Mutational analysis of a nanobody designed against the putative mRNA interferase YoeB

The target was the putative mRNA interferase YoeB from Ignavibacteria.

Target sequence: MWSNESLRQIKNIKKNQPDEQKYLQKIAALIEDIQKSPFKGLGKPEPLKHKYEGCWSRRINIQDRLIYKVEKKEIQIISILGHYN

Starting nanobody, numbered sequentially rather than by an antibody scheme: QVQLQESGGGLVQAGDSLRLSCAASGRTSSLFAMGWFRQAPGKEREFVAGIYVVLGLTHYADFVKGRFTISRDNVKNTVYLQMNSLKPEDTAVYYCAADRYIRRNLRDEKYLYWGQGTQVTVSS

Here is the predicted structure of the unmutated complex.
């Protein structure tokens, strides 16, 4: 499931990333891996604190992180954090 | 909990175009992948095109060779297959499929939800 914030951020990626297709492919690969193993695998999974308590992150690249939450029967895509140019 | 309804099939001549639609209803916010498959009489069902929902990444079978385009209308939760330069070999029942999981290989027929299919017939 995609949060409203993550939907807006995906739209902005299409405007602001020099190689948007490669960037989106990385996000897809991370989501697939999260679905197989929510807390281990690609992108150095890390639990988050404070504002994102109960969420996890995976690295998209050096700057950007995919923020997600594991629910009973679904993965929630919460946000993309980092510099957008 | 997702229902898929295909439409837009019919009888056309070789070289014509058709646009198939797949309307998704129910818990569509949980979908990550959608695709089109086809089955001709006496043949196995085969992958045509797929799309990662929201991400917009697309994949195509080799036989498509740029003739077909998959696209999505986020507002209507509808996926389209624009079929150009149709050939008699494209005659088949076309099925829409959808899944709550992203798969590395969109070609895999293990989608959770399937439509009933729409007939496309291309005459010489």
């Amino acid at each position: 499931m995609w949060s409203n914030e993550s939907l807006r951020q995906i739209k902005n990626i299409k405007k602001n990333q020099p190689d948007e297709q490669k960037y989106l492919q990385k996000i897809a690969a991370l989501i697939e891996d999260i679905q197989k193993s929510p807390f281990k695998g690609l992108g150095k999974p890390e639990p988050l604190k404070h504002k994102y308590e109960g969420c996890w992150s995976r690295r998209i690249n050096i700057q950007d992180r995919l923020i997600y939450k594991v629910e009973k029967k679904e993965i929630q895509i919460i946000s993309i954090l980092g510099h957008y140019n | 909990q997702v229902q898929l309804q295909e439409s837009g099939g019919g009888l056309v001549q070789a070289g014509d175009s058709l646009r198939l639609s797949c309307a998704a209803s129910g818990r569509t916010s949980s979908l990550f992948a959608m695709g089109w498959f086809r089955q001709a009489p006496g043949k196995e069902r085969e992958f045509v095109a797929g799309i990662y929902v929201v991400l917009g990444l697309t994949h195509y079978a080799d036989f498509v060779k740029g003739r077909f385009t998959i696209s999505r209308d986020n507002v209507k939760n509808t996926v389209y297959l624009q079929m150009n330069s149709l050939k008699p070999e494209d005659t088949a029942v076309y099925y829409c499929a959808a899944d709550r999981y992203i798969r590395r290989n969109l070609r895999d027929e293990k989608y959770l939800y399937w439509g009933q299919g729409t007939q496309v017939t291309v005459s010489s």

All structures and binding outcomes below were computational predictions, and none was measured.

(1) The mutation p.Tyr101Arg replaced a CDR3 tyrosine that lay against target Gln35. The prediction was that, should it be made, recognition of the target would deteriorate sharply, and the starting design remained the current lead. The variant could not be placed reliably on the target. A flexible, charged side chain may have been a poor substitute for a flat ring beside this helix.

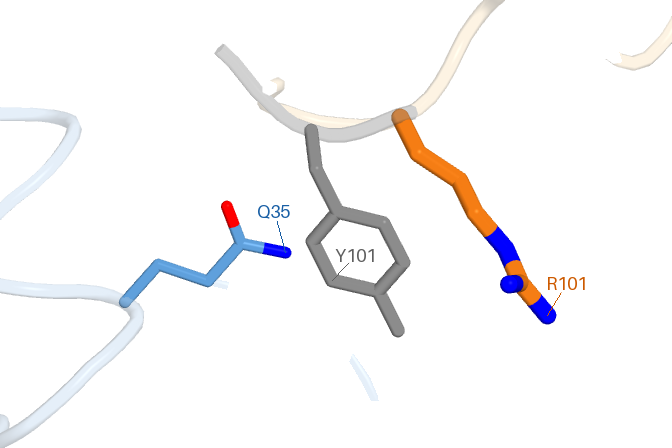
Close-up of p.Tyr101Arg with target Gln35, showing the old side chain in gray, the new one in orange and the target in blue. Throughout, dashed lines are the polar contacts of just the one model drawn; the text follows the consensus of the predictions, so the two can differ.

(2) In CDR2, p.Leu57Ile altered a leucine that rested on target Leu24 and Gln25. The variant showed greatly reduced predicted binding and was set aside. No dependable model of the complex emerged. Isoleucine is as large and hydrophobic as leucine but branches nearer the backbone, so shape probably mattered here.

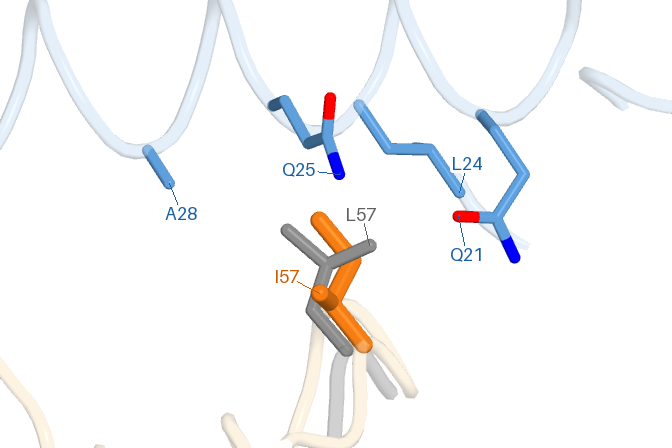
Close-up of p.Leu57Ile with target Gln21, Leu24, Gln25 and Ala28.

(3) The mutation p.Val54Ile added a carbon to a CDR2 valine nestled among target Trp2, Leu7 and Ile10. It was annotated as making the binder bind worse in the prediction, and was not kept. The position of the variant on the target was uncertain. This hydrophobic patch may have had little room for anything larger than valine.

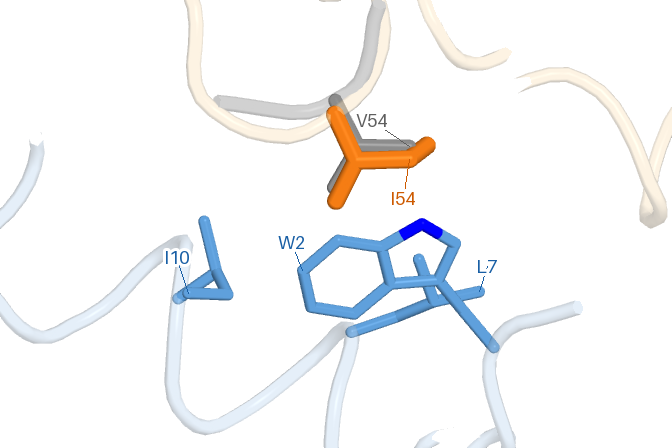
Close-up of p.Val54Ile with target Trp2, Leu7 and Ile10.

(4) In CDR1, p.Phe32Gln put a polar amide in place of a ring that contacted target Trp2, Ile31 and Ile77. Our model suggested that it had little effect on recognition, and the current lead was retained. Binder Gln32 hydrogen-bonded to target Trp2, the backbones of binder Val54 and Leu55 bonded to target Lys14, and Leu55 reached target Ile10. The backbone bond from binder Arg100 to target Gln35 disappeared. The new interactions may have roughly offset that loss and the loss of the ring.

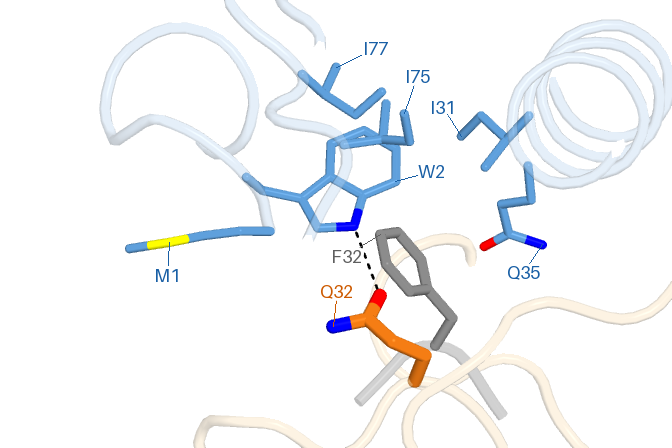
Close-up of p.Phe32Gln with target Met1, Trp2, Ile31, Gln35, Ile75 and Ile77.

(5) The mutation p.Tyr52His shrank a CDR2 ring that leaned on target Ala28. In silico, the variant's affinity improved greatly over the current lead, which it replaced. Binder His52 only grazed Ala28, while binder Arg104 gained contact with target Ala29 and no longer sat near the like-charged target Lys36. The smaller ring perhaps let the neighbouring loops settle better against the helix, since histidine itself contributed little direct contact.

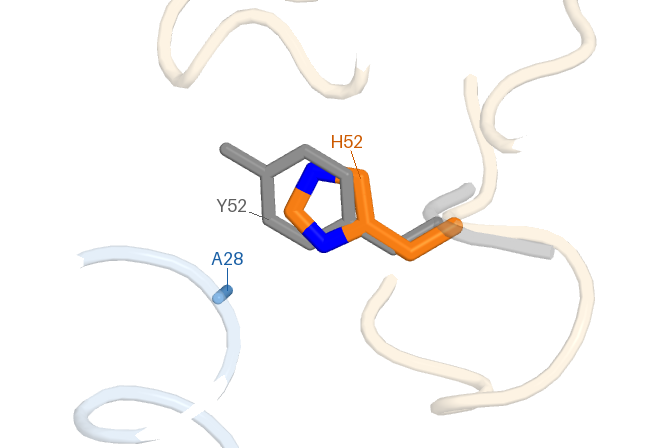
Close-up of p.Tyr52His with target Ala28.

(6) On the His52 background, p.Val54Thr exchanged a methyl for a hydroxyl in the valine touching target Trp2, Leu7 and Ile10. Recognition was expected to deteriorate markedly should this change be made, so valine stayed. Binder Thr54 kept those neighbours and made a backbone hydrogen bond to target Lys14, but binder Arg104 left target Ala29. Because threonine closely matches valine in shape, the likely cost was a polar group in hydrophobic surroundings.

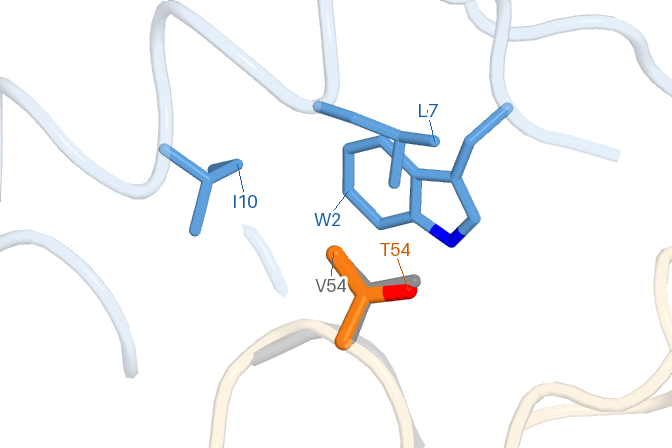
Close-up of p.Val54Thr with target Trp2, Leu7 and Ile10.

(7) The mutation p.Ile102Ser shortened a CDR3 residue that covered target Ala28, Ile31 and Glu32 and bonded through its backbone to target Gln35. The variant showed much weaker computed binding and was discarded. Serine preserved the backbone bond and the Ile31 contact but no longer reached Ala28 or Glu32. Binder Arg27 also lost its salt bridge to target Glu74, and binder Phe32 parted from target Ile77. The nonpolar bulk of isoleucine apparently helped seat the binder on this helix.

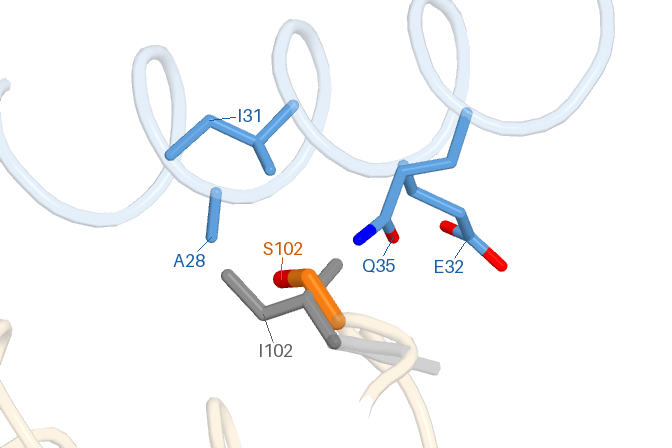
Close-up of p.Ile102Ser with target Ala28, Ile31, Glu32 and Gln35.

(8) With p.Leu57Phe, an aromatic ring replaced the binder leucine lying on target Leu24 and Gln25. The predicted effect was that the binder would bind worse, and the current lead stood. The ring kept those contacts and extended to target Gln21, whereas binder Arg104 lost its packing against target Glu32. The extra bulk may have shifted the binder slightly, so that wider contact here came at a cost in CDR3.

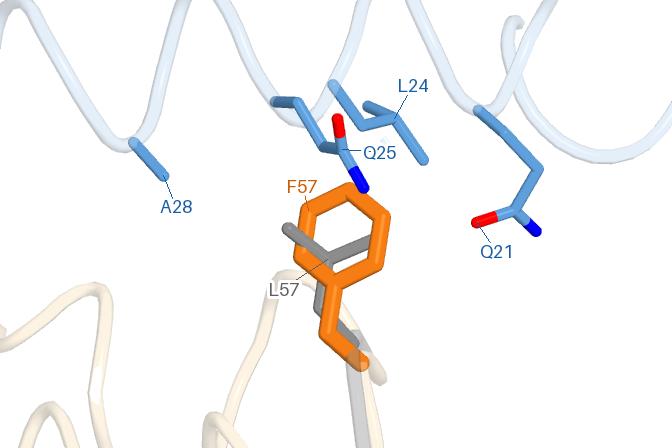
Close-up of p.Leu57Phe with target Gln21, Leu24, Gln25 and Ala28.

(9) The mutation p.Leu55Phe enlarged a CDR2 leucine set among target Trp2, Ile10, Ile27 and Ala28. Our model suggested that it severely hindered recognition, and it was not carried forward. No binding orientation could be assigned with confidence. The site was nonpolar but was probably too confined for a rigid ring.

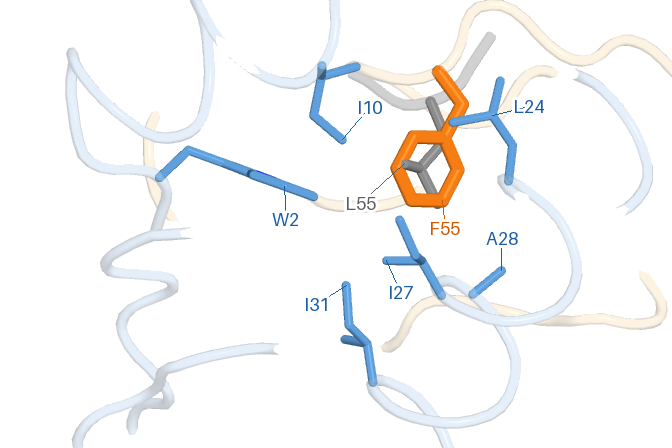
Close-up of p.Leu55Phe with target Trp2, Ile10, Leu24, Ile27, Ala28 and Ile31.

(10) At the same binder position, p.Leu55Glu introduced a carboxylate where leucine had met target Trp2, Ile10, Ile27 and Ala28. In silico, affinity declined steeply relative to the current lead, and leucine was retained. The arrangement of the complex was again unresolved. Burying a charge among nonpolar side chains is costly, and together with the phenylalanine result this implied that the site selected for both hydrophobicity and fit.

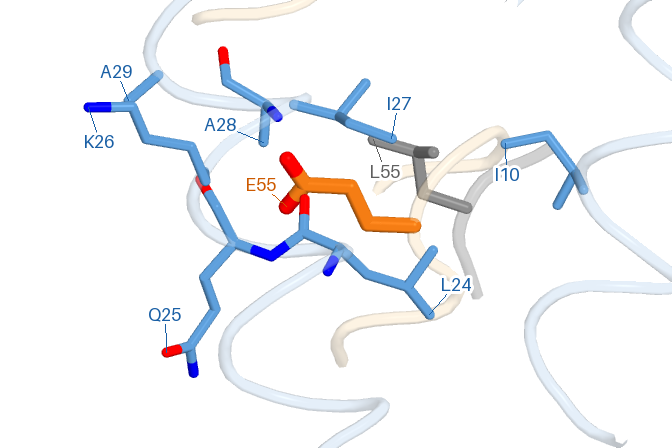
Close-up of p.Leu55Glu, laid onto the earlier design's pose, with target Ile10, Leu24, Gln25, Lys26, Ile27, Ala28 and Ala29.

(11) In CDR3, p.Arg104Tyr replaced an arginine that lay along target Ala29 and Glu32 and formed a salt bridge with the latter. Should it be made, the model indicated, recognition would deteriorate, and the variant was dropped. Binder Tyr104 had only a backbone hydrogen bond to Glu32. The links from binder Arg27 to target Glu74 and from binder Phe32 to target Ile77 were also lost. A neutral ring presumably could not replace the charge pairing that arginine provided.

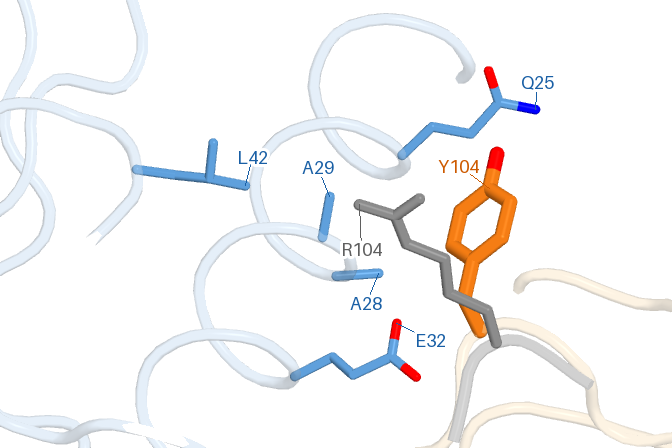
Close-up of p.Arg104Tyr with target Gln25, Ala28, Ala29, Glu32 and Leu42.

(12) The mutation p.Val54Leu lengthened the binder side chain facing target Trp2, Leu7 and Ile10. The variant showed sharply reduced binding in the prediction and was not adopted. Leucine still touched Trp2 and Leu7 but missed Ile10, and a new main-chain hydrogen bond joined binder Ser29 to target Trp2. With isoleucine and threonine also disfavoured, this patch appeared to need a side chain that was both small and nonpolar.

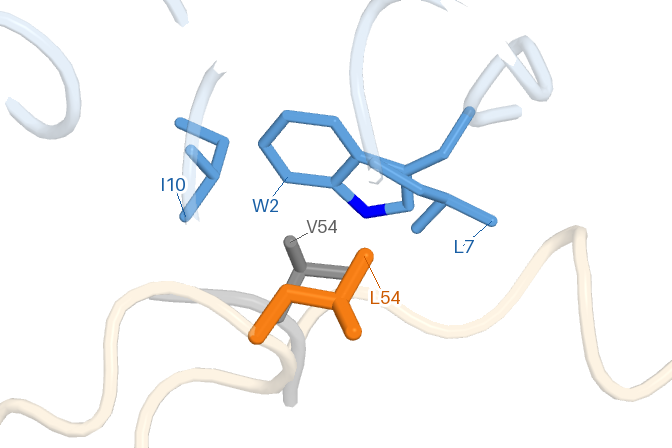
Close-up of p.Val54Leu with target Trp2, Leu7 and Ile10.

(13) The mutation p.Phe32Leu removed the CDR1 ring that, in the current lead, contacted target Met1, Trp2, Ile31 and Ile77. It was annotated with far worse predicted binding, and phenylalanine stayed. Leucine merely brushed target Trp2 and Gln35. Binder Arg27, Arg100 and Ile102 respectively lost the salt bridge to target Glu74, the backbone bond to Gln35 and the contact with Glu32. Hydrophobicity alone seemed insufficient: leucine neither filled the space as the ring had nor offered the hydrogen bond made by glutamine, which had been tolerated on the starting background.

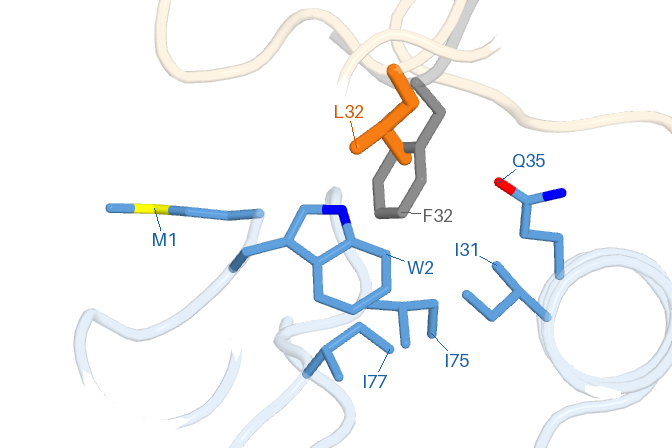
Close-up of p.Phe32Leu with target Met1, Trp2, Ile31, Gln35, Ile75 and Ile77.

(14) Also in CDR1, p.Ser30Asn extended a serine that made only marginal contact with target Glu74. Our model suggested that recognition was essentially unaffected, and the current lead was kept. Asparagine formed a hydrogen bond to Glu74, while binder Phe32 lost contact with target Ile77. The changes may have cancelled, and a hydrogen bond at the edge of an interface often adds little because water competes for it.

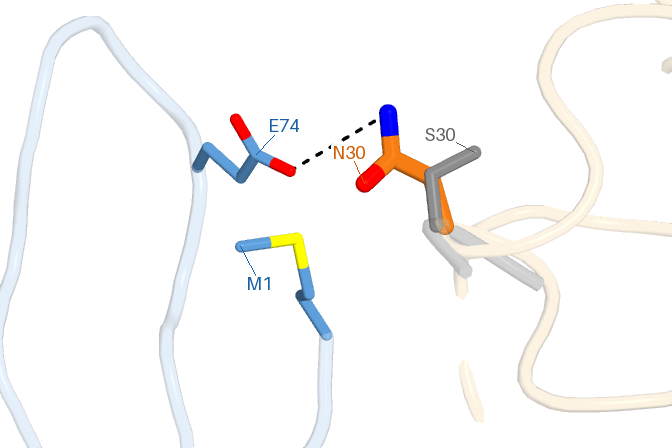
Close-up of p.Ser30Asn with target Met1 and Glu74.

(15) The mutation p.Leu57Thr placed a short, polar residue where the binder leucine met target Leu24 and Gln25. In silico, the variant's affinity fell far below that of the current lead, and it was set aside. The model gave no trustworthy placement. Threonine shares the early branching of isoleucine and has less nonpolar surface, so it probably covered Leu24 poorly.

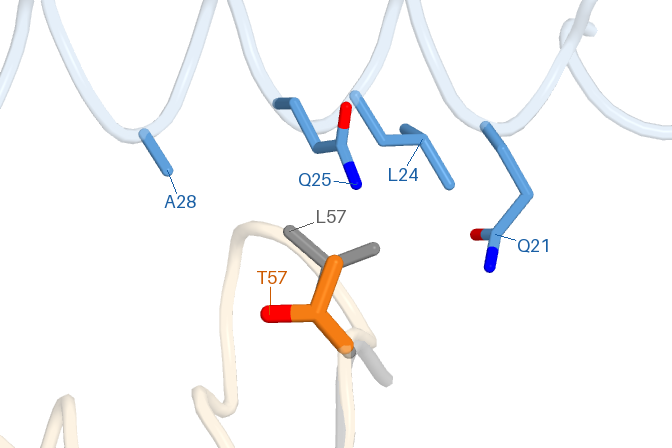
Close-up of p.Leu57Thr, laid onto the earlier design's pose, with target Gln21, Leu24, Gln25 and Ala28.

(16) In CDR3, p.Arg100His changed a residue that engaged the target only through a backbone hydrogen bond to Gln35. Recognition was predicted to continue largely unaltered should it be made, and the current lead did not change. The backbone bond persisted, although binder Arg27 lost its salt bridge to target Glu74. Neither that bridge nor the long, charged side chain at position 100 therefore appeared essential.

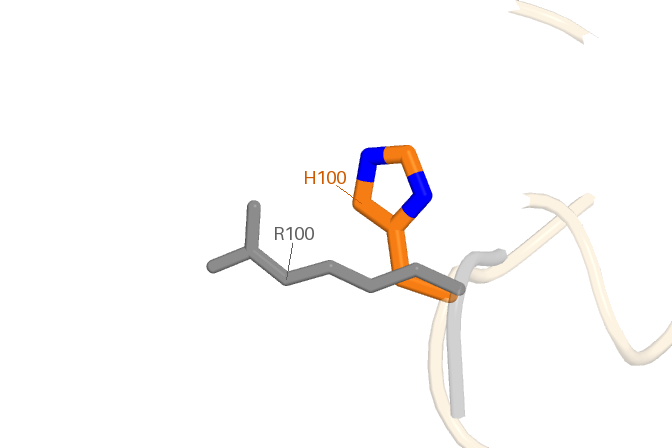
Close-up of p.Arg100His, with no target residue near enough to be drawn.

(17) The mutation p.Leu57Tyr put a phenolic ring in place of the binder leucine adjoining target Leu24 and Gln25. The variant showed greatly diminished predicted binding and was not retained. It could not be positioned with any certainty. Tyrosine fared worse than phenylalanine, perhaps because its hydroxyl added length and polarity to a ring that already fitted less well than leucine.

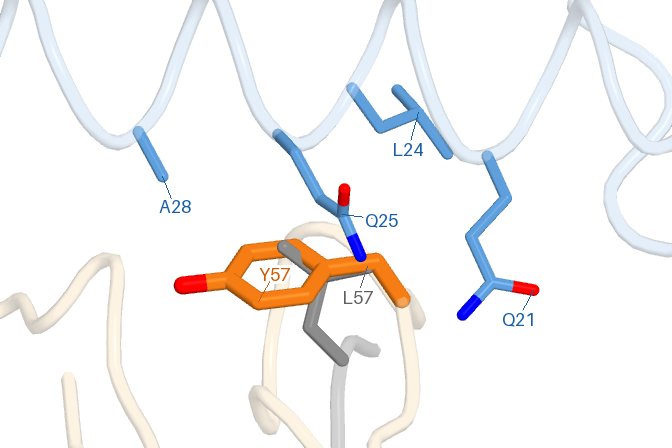
Close-up of p.Leu57Tyr with target Gln21, Leu24, Gln25 and Ala28.

(18) The mutation p.Arg100Thr introduced a short, neutral side chain at the CDR3 position whose backbone bonded to target Gln35. It was predicted to make the binder bind better, and the variant became the current lead. The backbone bond remained, and the adjacent binder Tyr101 gained contacts with target Glu32 and Lys36. Histidine had brought no such benefit, so the compact, branched shape of threonine, rather than loss of charge alone, may have helped present Tyr101 to the helix.

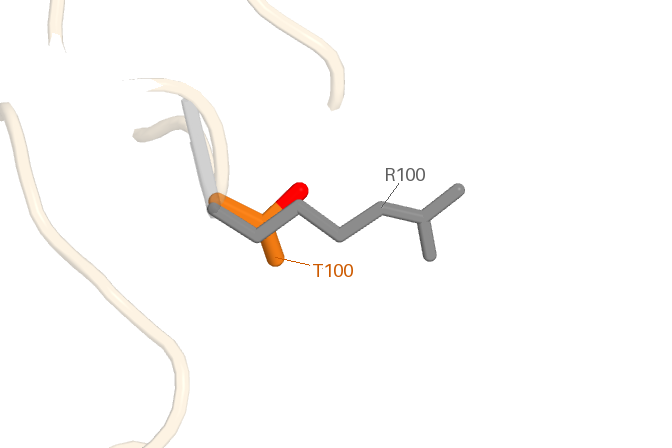
Close-up of p.Arg100Thr, with no target residue near enough to be drawn.

The best design overall was p.Tyr52His/p.Arg100Thr, which had a confidently modelled interface and far better predicted binding than the starting nanobody.

Final sequence: QVQLQESGGGLVQAGDSLRLSCAASGRTSSLFAMGWFRQAPGKEREFVAGIHVVLGLTHYADFVKGRFTISRDNVKNTVYLQMNSLKPEDTAVYYCAADTYIRRNLRDEKYLYWGQGTQVTVSS

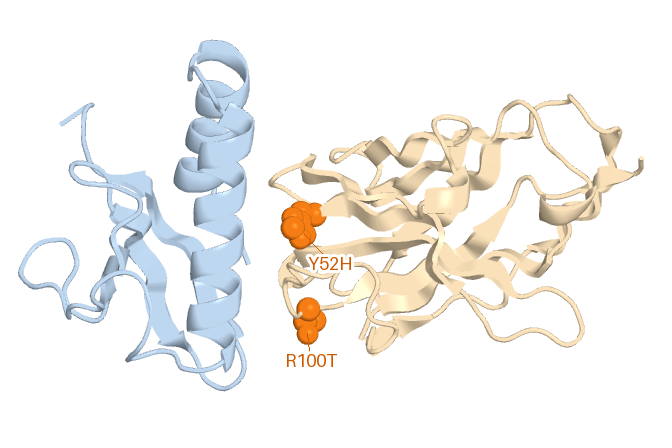
The whole final complex, with the target in pale blue, the binder in pale orange and the side chains that differ from the start as orange spheres.

The predictions favoured a binder whose CDR2 closely fitted the target's hydrophobic surface. That meant a small, nonpolar valine at position 54 against target Trp2, Leu7 and Ile10, a leucine at 55 against Trp2, Ile10, Ile27 and Ala28, and a leucine at 57 against Leu24 and Gln25. Larger, differently branched or polar replacements at these positions all lowered predicted binding. In CDR1, Phe32 suited target Trp2, Ile31 and Ile77, where glutamine was tolerated in the starting design but leucine was strongly disfavoured in the later lead.

Along the target helix from Ala28 to Lys36, the models preferred an aromatic Tyr101, a bulky nonpolar Ile102 and a positive Arg104 paired with target Glu32, with backbone hydrogen bonds from binder positions 100 and 102 to target Gln35. Charging position 101, shrinking 102 to serine and neutralizing 104 with tyrosine were all changes to avoid, and an added hydrogen bond or contact did not by itself signal a gain. The predicted gains came instead from smaller side chains that made little direct contact, histidine at 52 and threonine at 100, which appeared to let neighbouring residues fit the target better.